Client: The target is an ANTAR domain-containing protein from Intrasporangiaceae, possibly just one domain of it, and the binder is a nanobody.

Target: MEPHVVAGTSPRDGVDTVFGAADDTDDHLTPVETYLLEALERLDAAESRALQLEAALAHSRDIGAAIGILMALRRLTREEAFDDLRRASMARNVKLHLLALEVVETGSISRG

Starting nanobody: EVQLVESGGGLVQAGGSLRLSCVASGIKLSYSNVAWYRQPPGNERDWVATIFSGFIFYADSVKGRFTVSRDNAKNTLYLQMNSLEPEDTATYYCWDDDNNIWGQGTLVTVSS

This is the structural model for those sequences.
């Protein structure tokens, strides 16, 4: 396959070549295989951290916006607005950032 | 698996200080909405303080006496309690809003 694609192989044979499942490294990884596995783990961890950070940033923006909306509409201090949001979140068993989204979208929270 | 473990509680005389710790596993506290709650003997669980993103909010009863901080490298939330009063006697809990997970609690007893 180069000479030849191994018939029936995955599309990744030429890119993600493993040095044979049971060739001369039965319970050992070569230095190259070890490096590649570690690099893939680091890449996966970096992607996971990036997604978590993006979510955290979005949640903070929504909560901050909700606090600002409640401050303006209910004439509250920042602390009072947060306390209203927190109490509603606890009473309704709804994550704080999801309740914040409701405030952003509707201009209010249901008082429970 | 997400777990929160509180520690640092104990017996202290009025006017004294304690520092509580909440060690998290399975989540990154820097990405989470986390809080301290307390339950006085025979009473309901009361909110003490919340930290999310760069904001920290305190209940009126503890403002100026309690300080929340976070050590992201140790994935640990702290509650520094100064000028303790007998009314601060309670089991203190760490709480993660995103997963609705509570720690087991650590008992603080303030004697007069």
């Amino acid at each position: 396959m180069e000479p030849h694609v191994v018939a029936g192989t995955s599309p990744r044979d030429g890119v993600d070549t493993v040095f044979g499942a049971a060739d001369d490294t039965d319970d050992h990884l070569t230095p190259v295989e070890t490096y590649l596995l570690e690099a893939l783990e680091r890449l996966d961890a970096a992607e996971s951290r990036a997604l978590q950070l993006e979510a955290a940033l979005a949640h903070s923006r929504d909560i901050g916006a909700a606090i600002g909306i409640l401050m303006a509409l209910r004439r509250l201090t920042r602390e009072e607005a947060f306390d209203d949001l927190r109490r509603a979140s606890m009473a309704r068993n709804v994550k704080l950032h999801l309740l914040a989204l409701e405030v952003v979208e509707t201009g209010s929270i249901s008082r429970g | 698996e997400v777990q929160l473990v509180e520690s640092g509680g104990g017996l202290v005389q009025a006017g004294g200080s304690l520092r509580l710790s909440c060690v998290a596993s399975g989540i990154k506290l820097s990405y989470s909405n986390v809080a301290w709650y307390r339950q006085p003997p025979g009473n309901e669980r009361d909110w003490v303080a919340t930290i999310f993103s760069g904001f920290i909010f305190y209940a009126d009863s503890v403002k100026g006496r309690f300080t929340v901080s976070r050590d992201n490298a140790k994935n640990t939330l702290y509650l520094q309690m100064n000028s303790l009063e007998p009314e601060d006697t309670a089991t203190y809990y760490c709480w993660d809003d995103d997963n609705n997970i509570w720690g087991q609690g650590t008992l603080v007893t303030v004697s007069s």

What is the site like?

Consultant: It is mostly helical. The target offers hydrophobic side chains such as L53, I63, I67, F82, M90 and L96 among charged ones such as R49, R78, E79 and R86, with a loop from N93 to K95. Numbering is sequential along each chain, with no antibody scheme. All structures and binding effects here are computed, not measured, and may be mistaken.

Client: With the starting nanobody as the reference, what does N33G do?

Consultant: It ranks lower. The binder's N33, in CDR1, only grazes target L96, and glycine makes no lasting contact. Binder W95 also loses target M90, so removing the side chain may loosen the nearby packing.

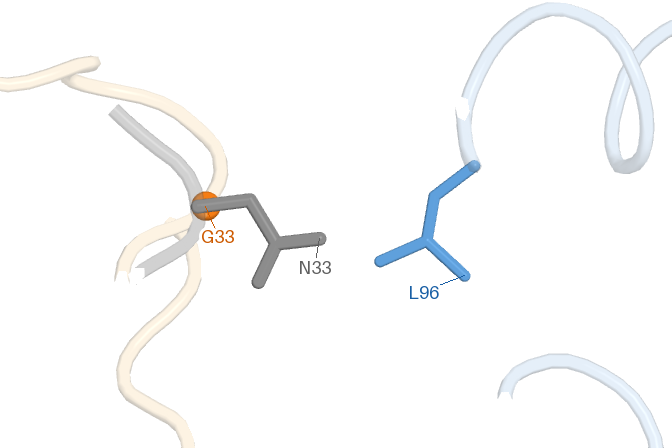
N33G near target L96, with the old side chain gray, the new orange and target residues blue in these close-ups. These views use one predicted model apiece and draw its polar contacts as dashes; the text counts only contacts that most of the models share.

Client: What about T50L/F52L?

Consultant: Predicted affinity falls sharply. In the reference's CDR2, T50 rests on target F82, and F52 on target I63, I67 and F82. The candidate has no reliable placement. Leucine may crowd the first position or underfill the second.

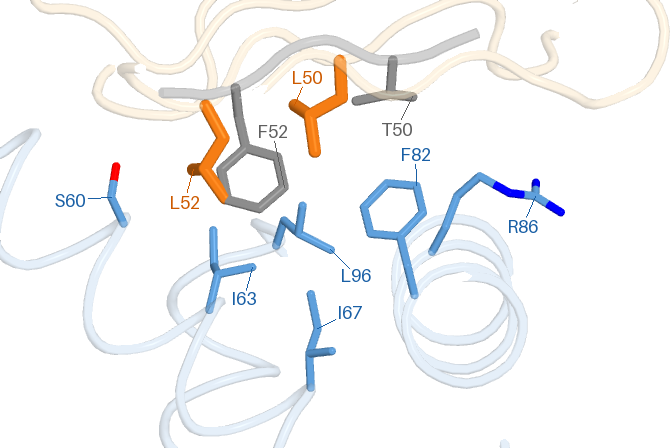
T50L/F52L with target I63, I67 and F82.

Client: And F52V/F57W?

Consultant: That ranks far lower. Binder F57, also in CDR2, lies against target R78, E79 and F82. Shrinking one aromatic side chain while enlarging the other could spoil their joint fit around target F82, but the model cannot settle on a complex.

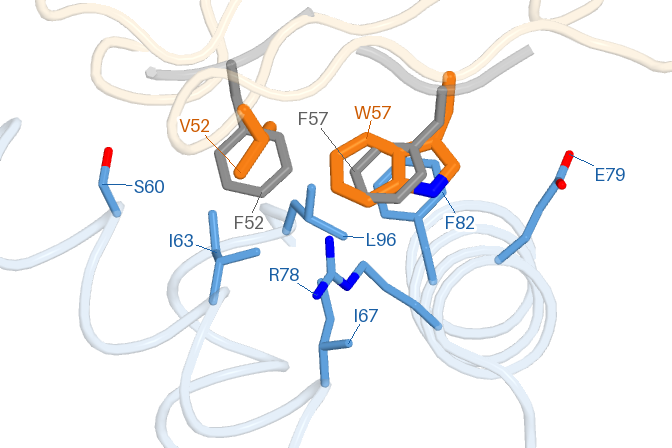
F52V/F57W with target I63, R78, E79 and F82.

Client: How does F52W/S53N/F57I fare?

Consultant: It is much less likely to bind, by the model. Both phenylalanines change shape, and the serine that hydrogen-bonds to target S60 is replaced. With no dependable structure, I cannot single out a cause.

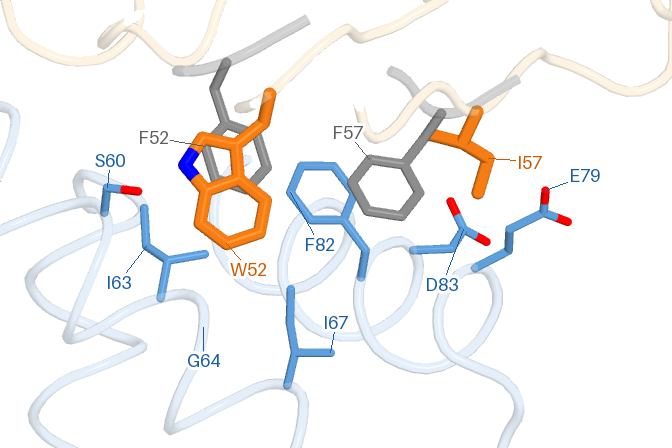
F52W and F57I with target I63, I67, E79 and F82.

Client: What happens with Y31F/N33L?

Consultant: The modelled interaction gets stronger, and this becomes the reference. In CDR1, F31 keeps the tyrosine's contacts with target Q52, L53 and A56, so the hydroxyl looks dispensable. Binder L33 now packs against target L96, while binder D97 stops doing so. A better hydrophobic match is plausible, though either substitution could be responsible.

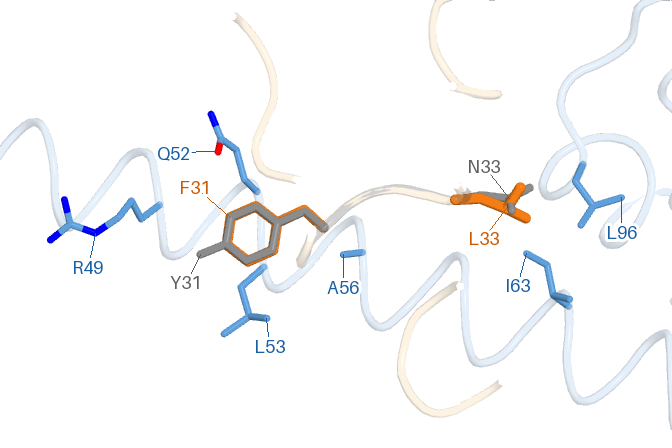
Y31F/N33L with target Q52, L53, A56 and L96.

Client: From there, F52E/S53D?

Consultant: It is predicted to be very harmful. In the reference, binder F52 touches target I63 and F82, and binder S53 bonds to target S60. The candidate's position is uncertain, but carboxylates are costly to bury beside such a hydrophobic patch.

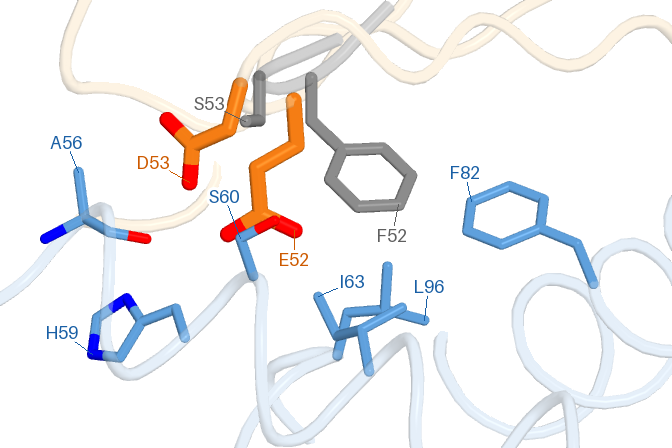
F52E/S53D with target S60, I63 and F82.

Client: What of F52L/F57G/D97K?

Consultant: This ranks far below the reference and finds no convincing pose. It removes two CDR2 rings and reverses the charge of D97 in CDR3, which touches target K95 and hydrogen-bonds to the backbone of target L96. Lost packing and repulsion between lysines could both contribute.

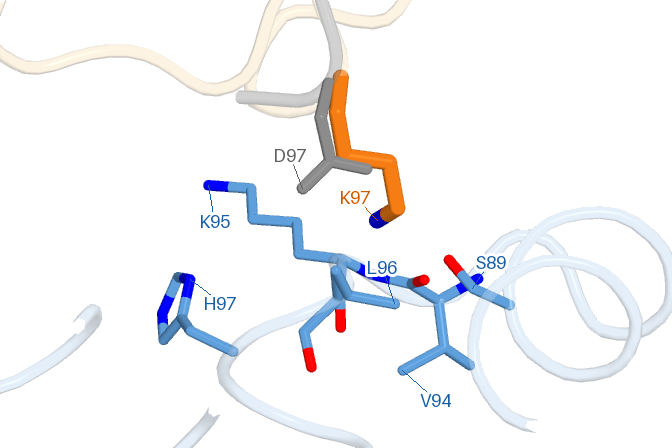
D97K laid onto the earlier design's pose, near target K95 and L96.

Client: And F31L/F52Y/D98T?

Consultant: Predicted affinity drops steeply. The binder shifts, and its Y52 hydrogen-bonds to the backbone of target S60 and G64 but leaves target F82. Binder L31 retains only target L53, and position 98 trades a backbone bond with target K95 for a bond with target H59. Binder S53 and W95 lose their partners too. The new contacts, including a salt bridge from binder K63 to target E79, apparently cannot compensate.

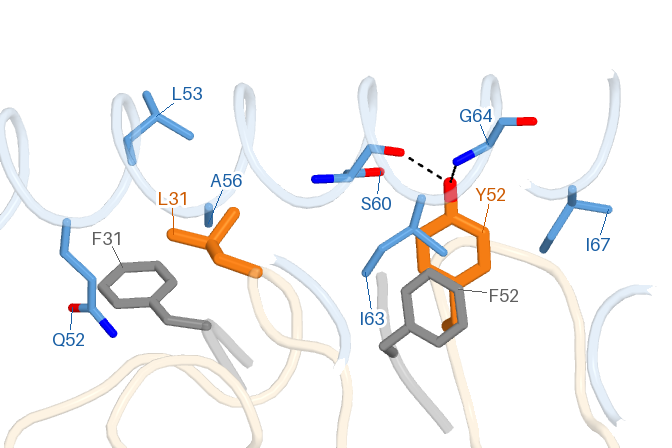
F31L and F52Y with target L53, S60, I63 and G64.

Client: How about F52I/S53R?

Consultant: The modelled interaction gets much weaker. Binder I52 still reaches target I63 and F82, but binder R53 gives up the hydrogen bond to target S60 and brings its positive charge close to target R61. Repulsion is a reasonable suspect, although the lost ring may matter as well.

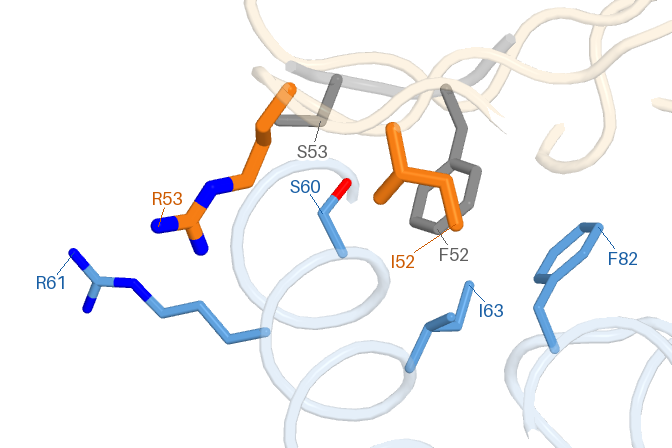
F52I/S53R with target S60, R61, I63 and F82.

Client: What does T50I/D98S give?

Consultant: A much lower ranking. Isoleucine adds bulk where binder T50 meets target F82. Binder D98 bonds to target K95 through its backbone, which serine could also do, but the nearby negative charge disappears. The complex is too uncertain to separate these effects.

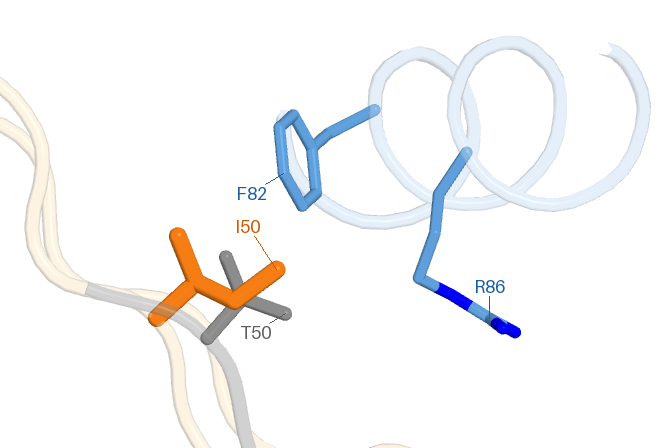
T50I with target F82 and R86.

Client: And N100D alone?

Consultant: That is predicted to be harmful. The binder's N100, in CDR3, hydrogen-bonds to target N93, whereas aspartate holds no steady contact. Binder F55 gains target R78, but binder W95 loses target M90. The amide may matter because it can donate a hydrogen bond, which a carboxylate cannot.

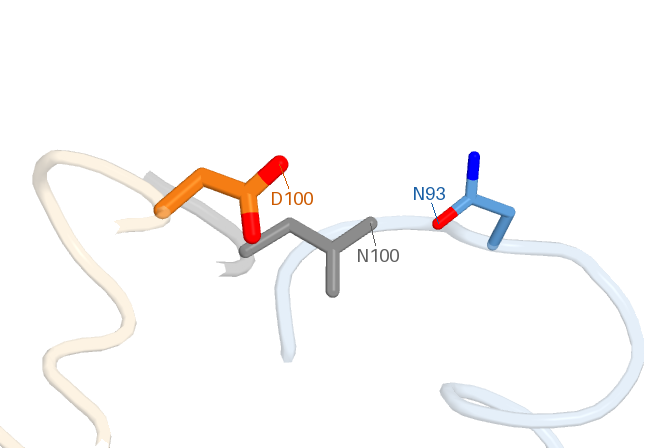
N100D beside target N93.

Client: What about F31L/T50N/D98N?

Consultant: By the model, binding becomes far less likely, with no trustworthy pose. The binder loses its ring against target Q52, L53 and A56, puts a more polar group by target F82, and drops a charge near target K95. Any of these might be costly.

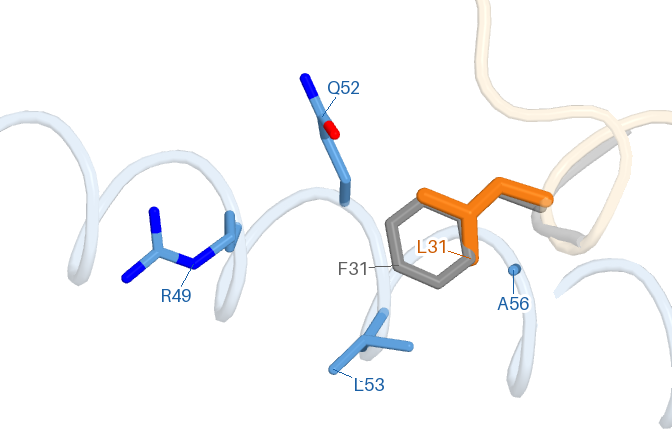
F31L with target R49, Q52, L53 and A56.

Client: And F52N/F55V/F57N?

Consultant: It ranks far lower. Binder F55 only brushes target S60 and R78, but F52 and F57 together cover target I63, I67 and F82. Small amides probably cannot replace that hydrophobic cover, though the candidate has no clear pose to confirm this.

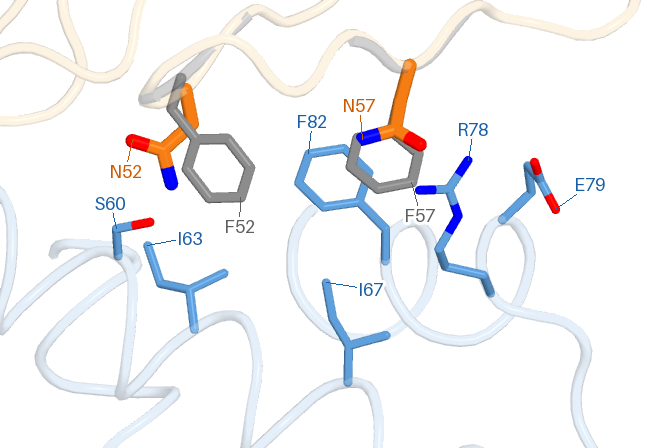
F52N and F57N laid onto the earlier design's pose, near target I63, I67 and F82.

Client: What does S53L do?

Consultant: Predicted affinity rises, making this the new reference. The binder trades its hydrogen bond to target S60 for leucine packing against target A56 and L57. Its F52 leaves target F82 for A56 and H59, its Y37 gains a bond to target R86, and its D98 loses the bond to target K95. Covering nonpolar helix surface seems worth more here than the serine's bond.

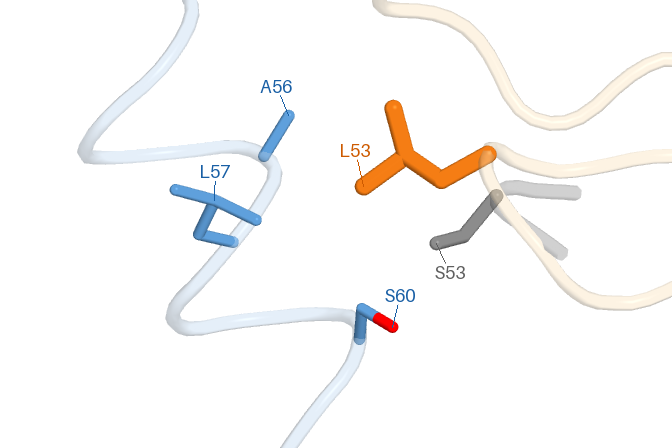
S53L with target A56, L57 and S60.

Client: On that background, F31L/F57W/D98M?

Consultant: It is predicted to be strongly harmful. Binder D98 now hardly reaches target K95, whereas binder F31 lies on target R49, Q52 and L53, and binder F57 on target I67, R78, E79 and F82. That makes the ring substitutions likelier culprits, but the candidate cannot be placed reliably.

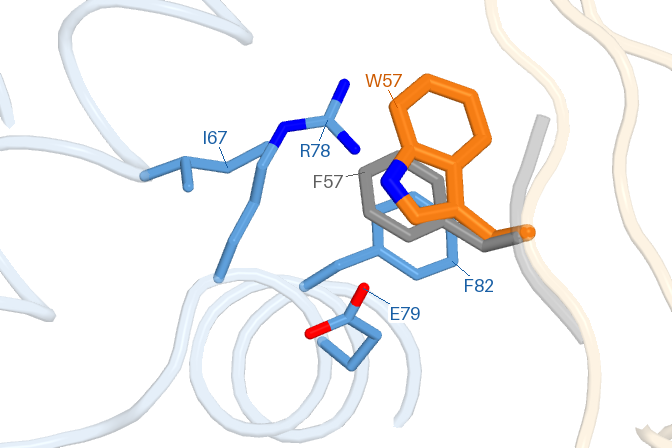
F57W laid onto the earlier design's pose, near target I67, R78, E79 and F82.

Client: How does L53W/F57L/D97T do?

Consultant: The modelled interaction weakens greatly, and no well-defined complex emerges. Tryptophan may be too large beside target A56 and L57, leucine may cover target F82 less well, and threonine may not reproduce the aspartate's bond to the backbone of target L96.

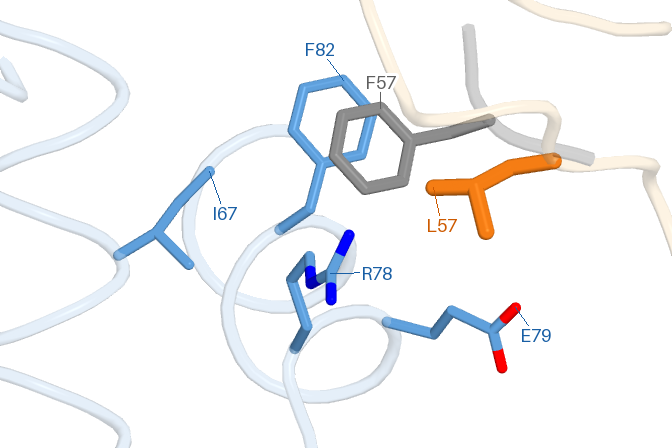
F57L with target I67, R78, E79 and F82.

Client: And K28T/S30E/G54D?

Consultant: This ranks higher and becomes the reference. In CDR1, T28 hydrogen-bonds to target Q52, which the lysine scarcely reached, and E30 forms a salt bridge with target R49, where serine had no stable partner. Binder F31 regains target A56. Position 54 in CDR2 makes no steady contact before or after. The new polar pairings are the likely explanation, though none of the substitutions appears alone.

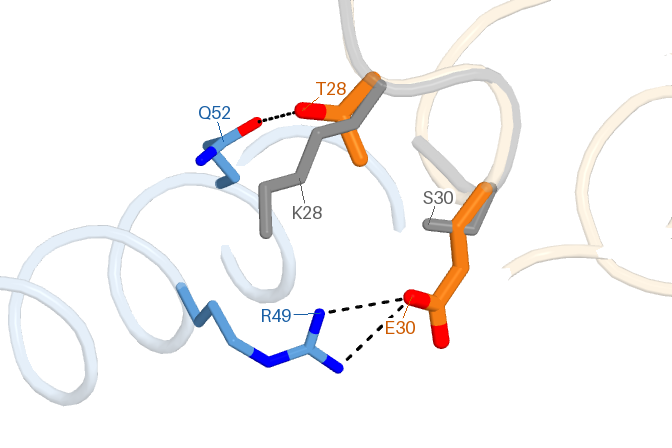
K28T and S30E with target R49 and Q52.

Client: What about L33R?

Consultant: Predicted affinity falls a long way. Arginine still touches target L96, and binder K63 pairs with target E79. However, binder D97 loses its packing on target K95, N100 its bond to target N93, and W102 its contact with target M90. A long, charged side chain beside that leucine seems to unsettle the neighboring CDR3.

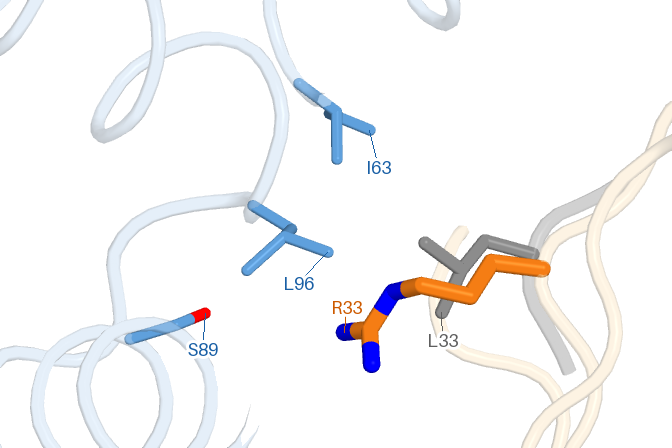
L33R with target I63, S89 and L96.

Client: Which design is best overall?

Consultant: The one carrying Y31F/N33L, S53L and K28T/S30E/G54D. It ranks far above the start, and the model is confident in its interface.

Final nanobody: EVQLVESGGGLVQAGGSLRLSCVASGITLEFSLVAWYRQPPGNERDWVATIFLDFIFYADSVKGRFTVSRDNAKNTLYLQMNSLEPEDTATYYCWDDDNNIWGQGTLVTVSS

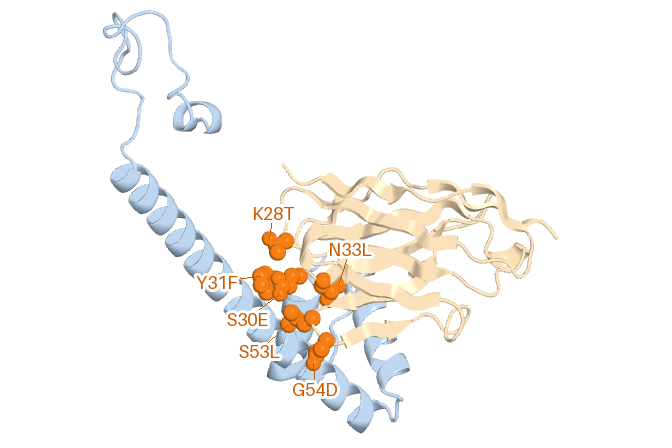
The whole final complex, with the target pale blue, the binder pale orange and side chains that differ from the start as orange spheres.

Client: So what does this target want from a binder?

Consultant: The predictions favor a hydrophobic center with matched polar edges. On the binder, that means phenylalanine at 31 against target Q52, L53 and A56, leucine at 33 against target L96, and leucine at 53 against target A56 and L57. They favor keeping binder F52 by target I63, and binder T50 and F57 by target F82. Every candidate altering those three ranks far lower, though always with accompanying substitutions. Binder W47 also covers target F82, while binder Y37, W95 and W102 meet target M90.

At the edges, the favored pairings are binder T28 with target Q52, binder E30 with target R49, binder D97 with the backbone of target L96, and binder N100 with target N93. The predictions argue against glycine or arginine at binder position 33 and aspartate at 100. More tentatively, they disfavor charge at 52 or 53 and reshaping the rings at 31, 52 and 57.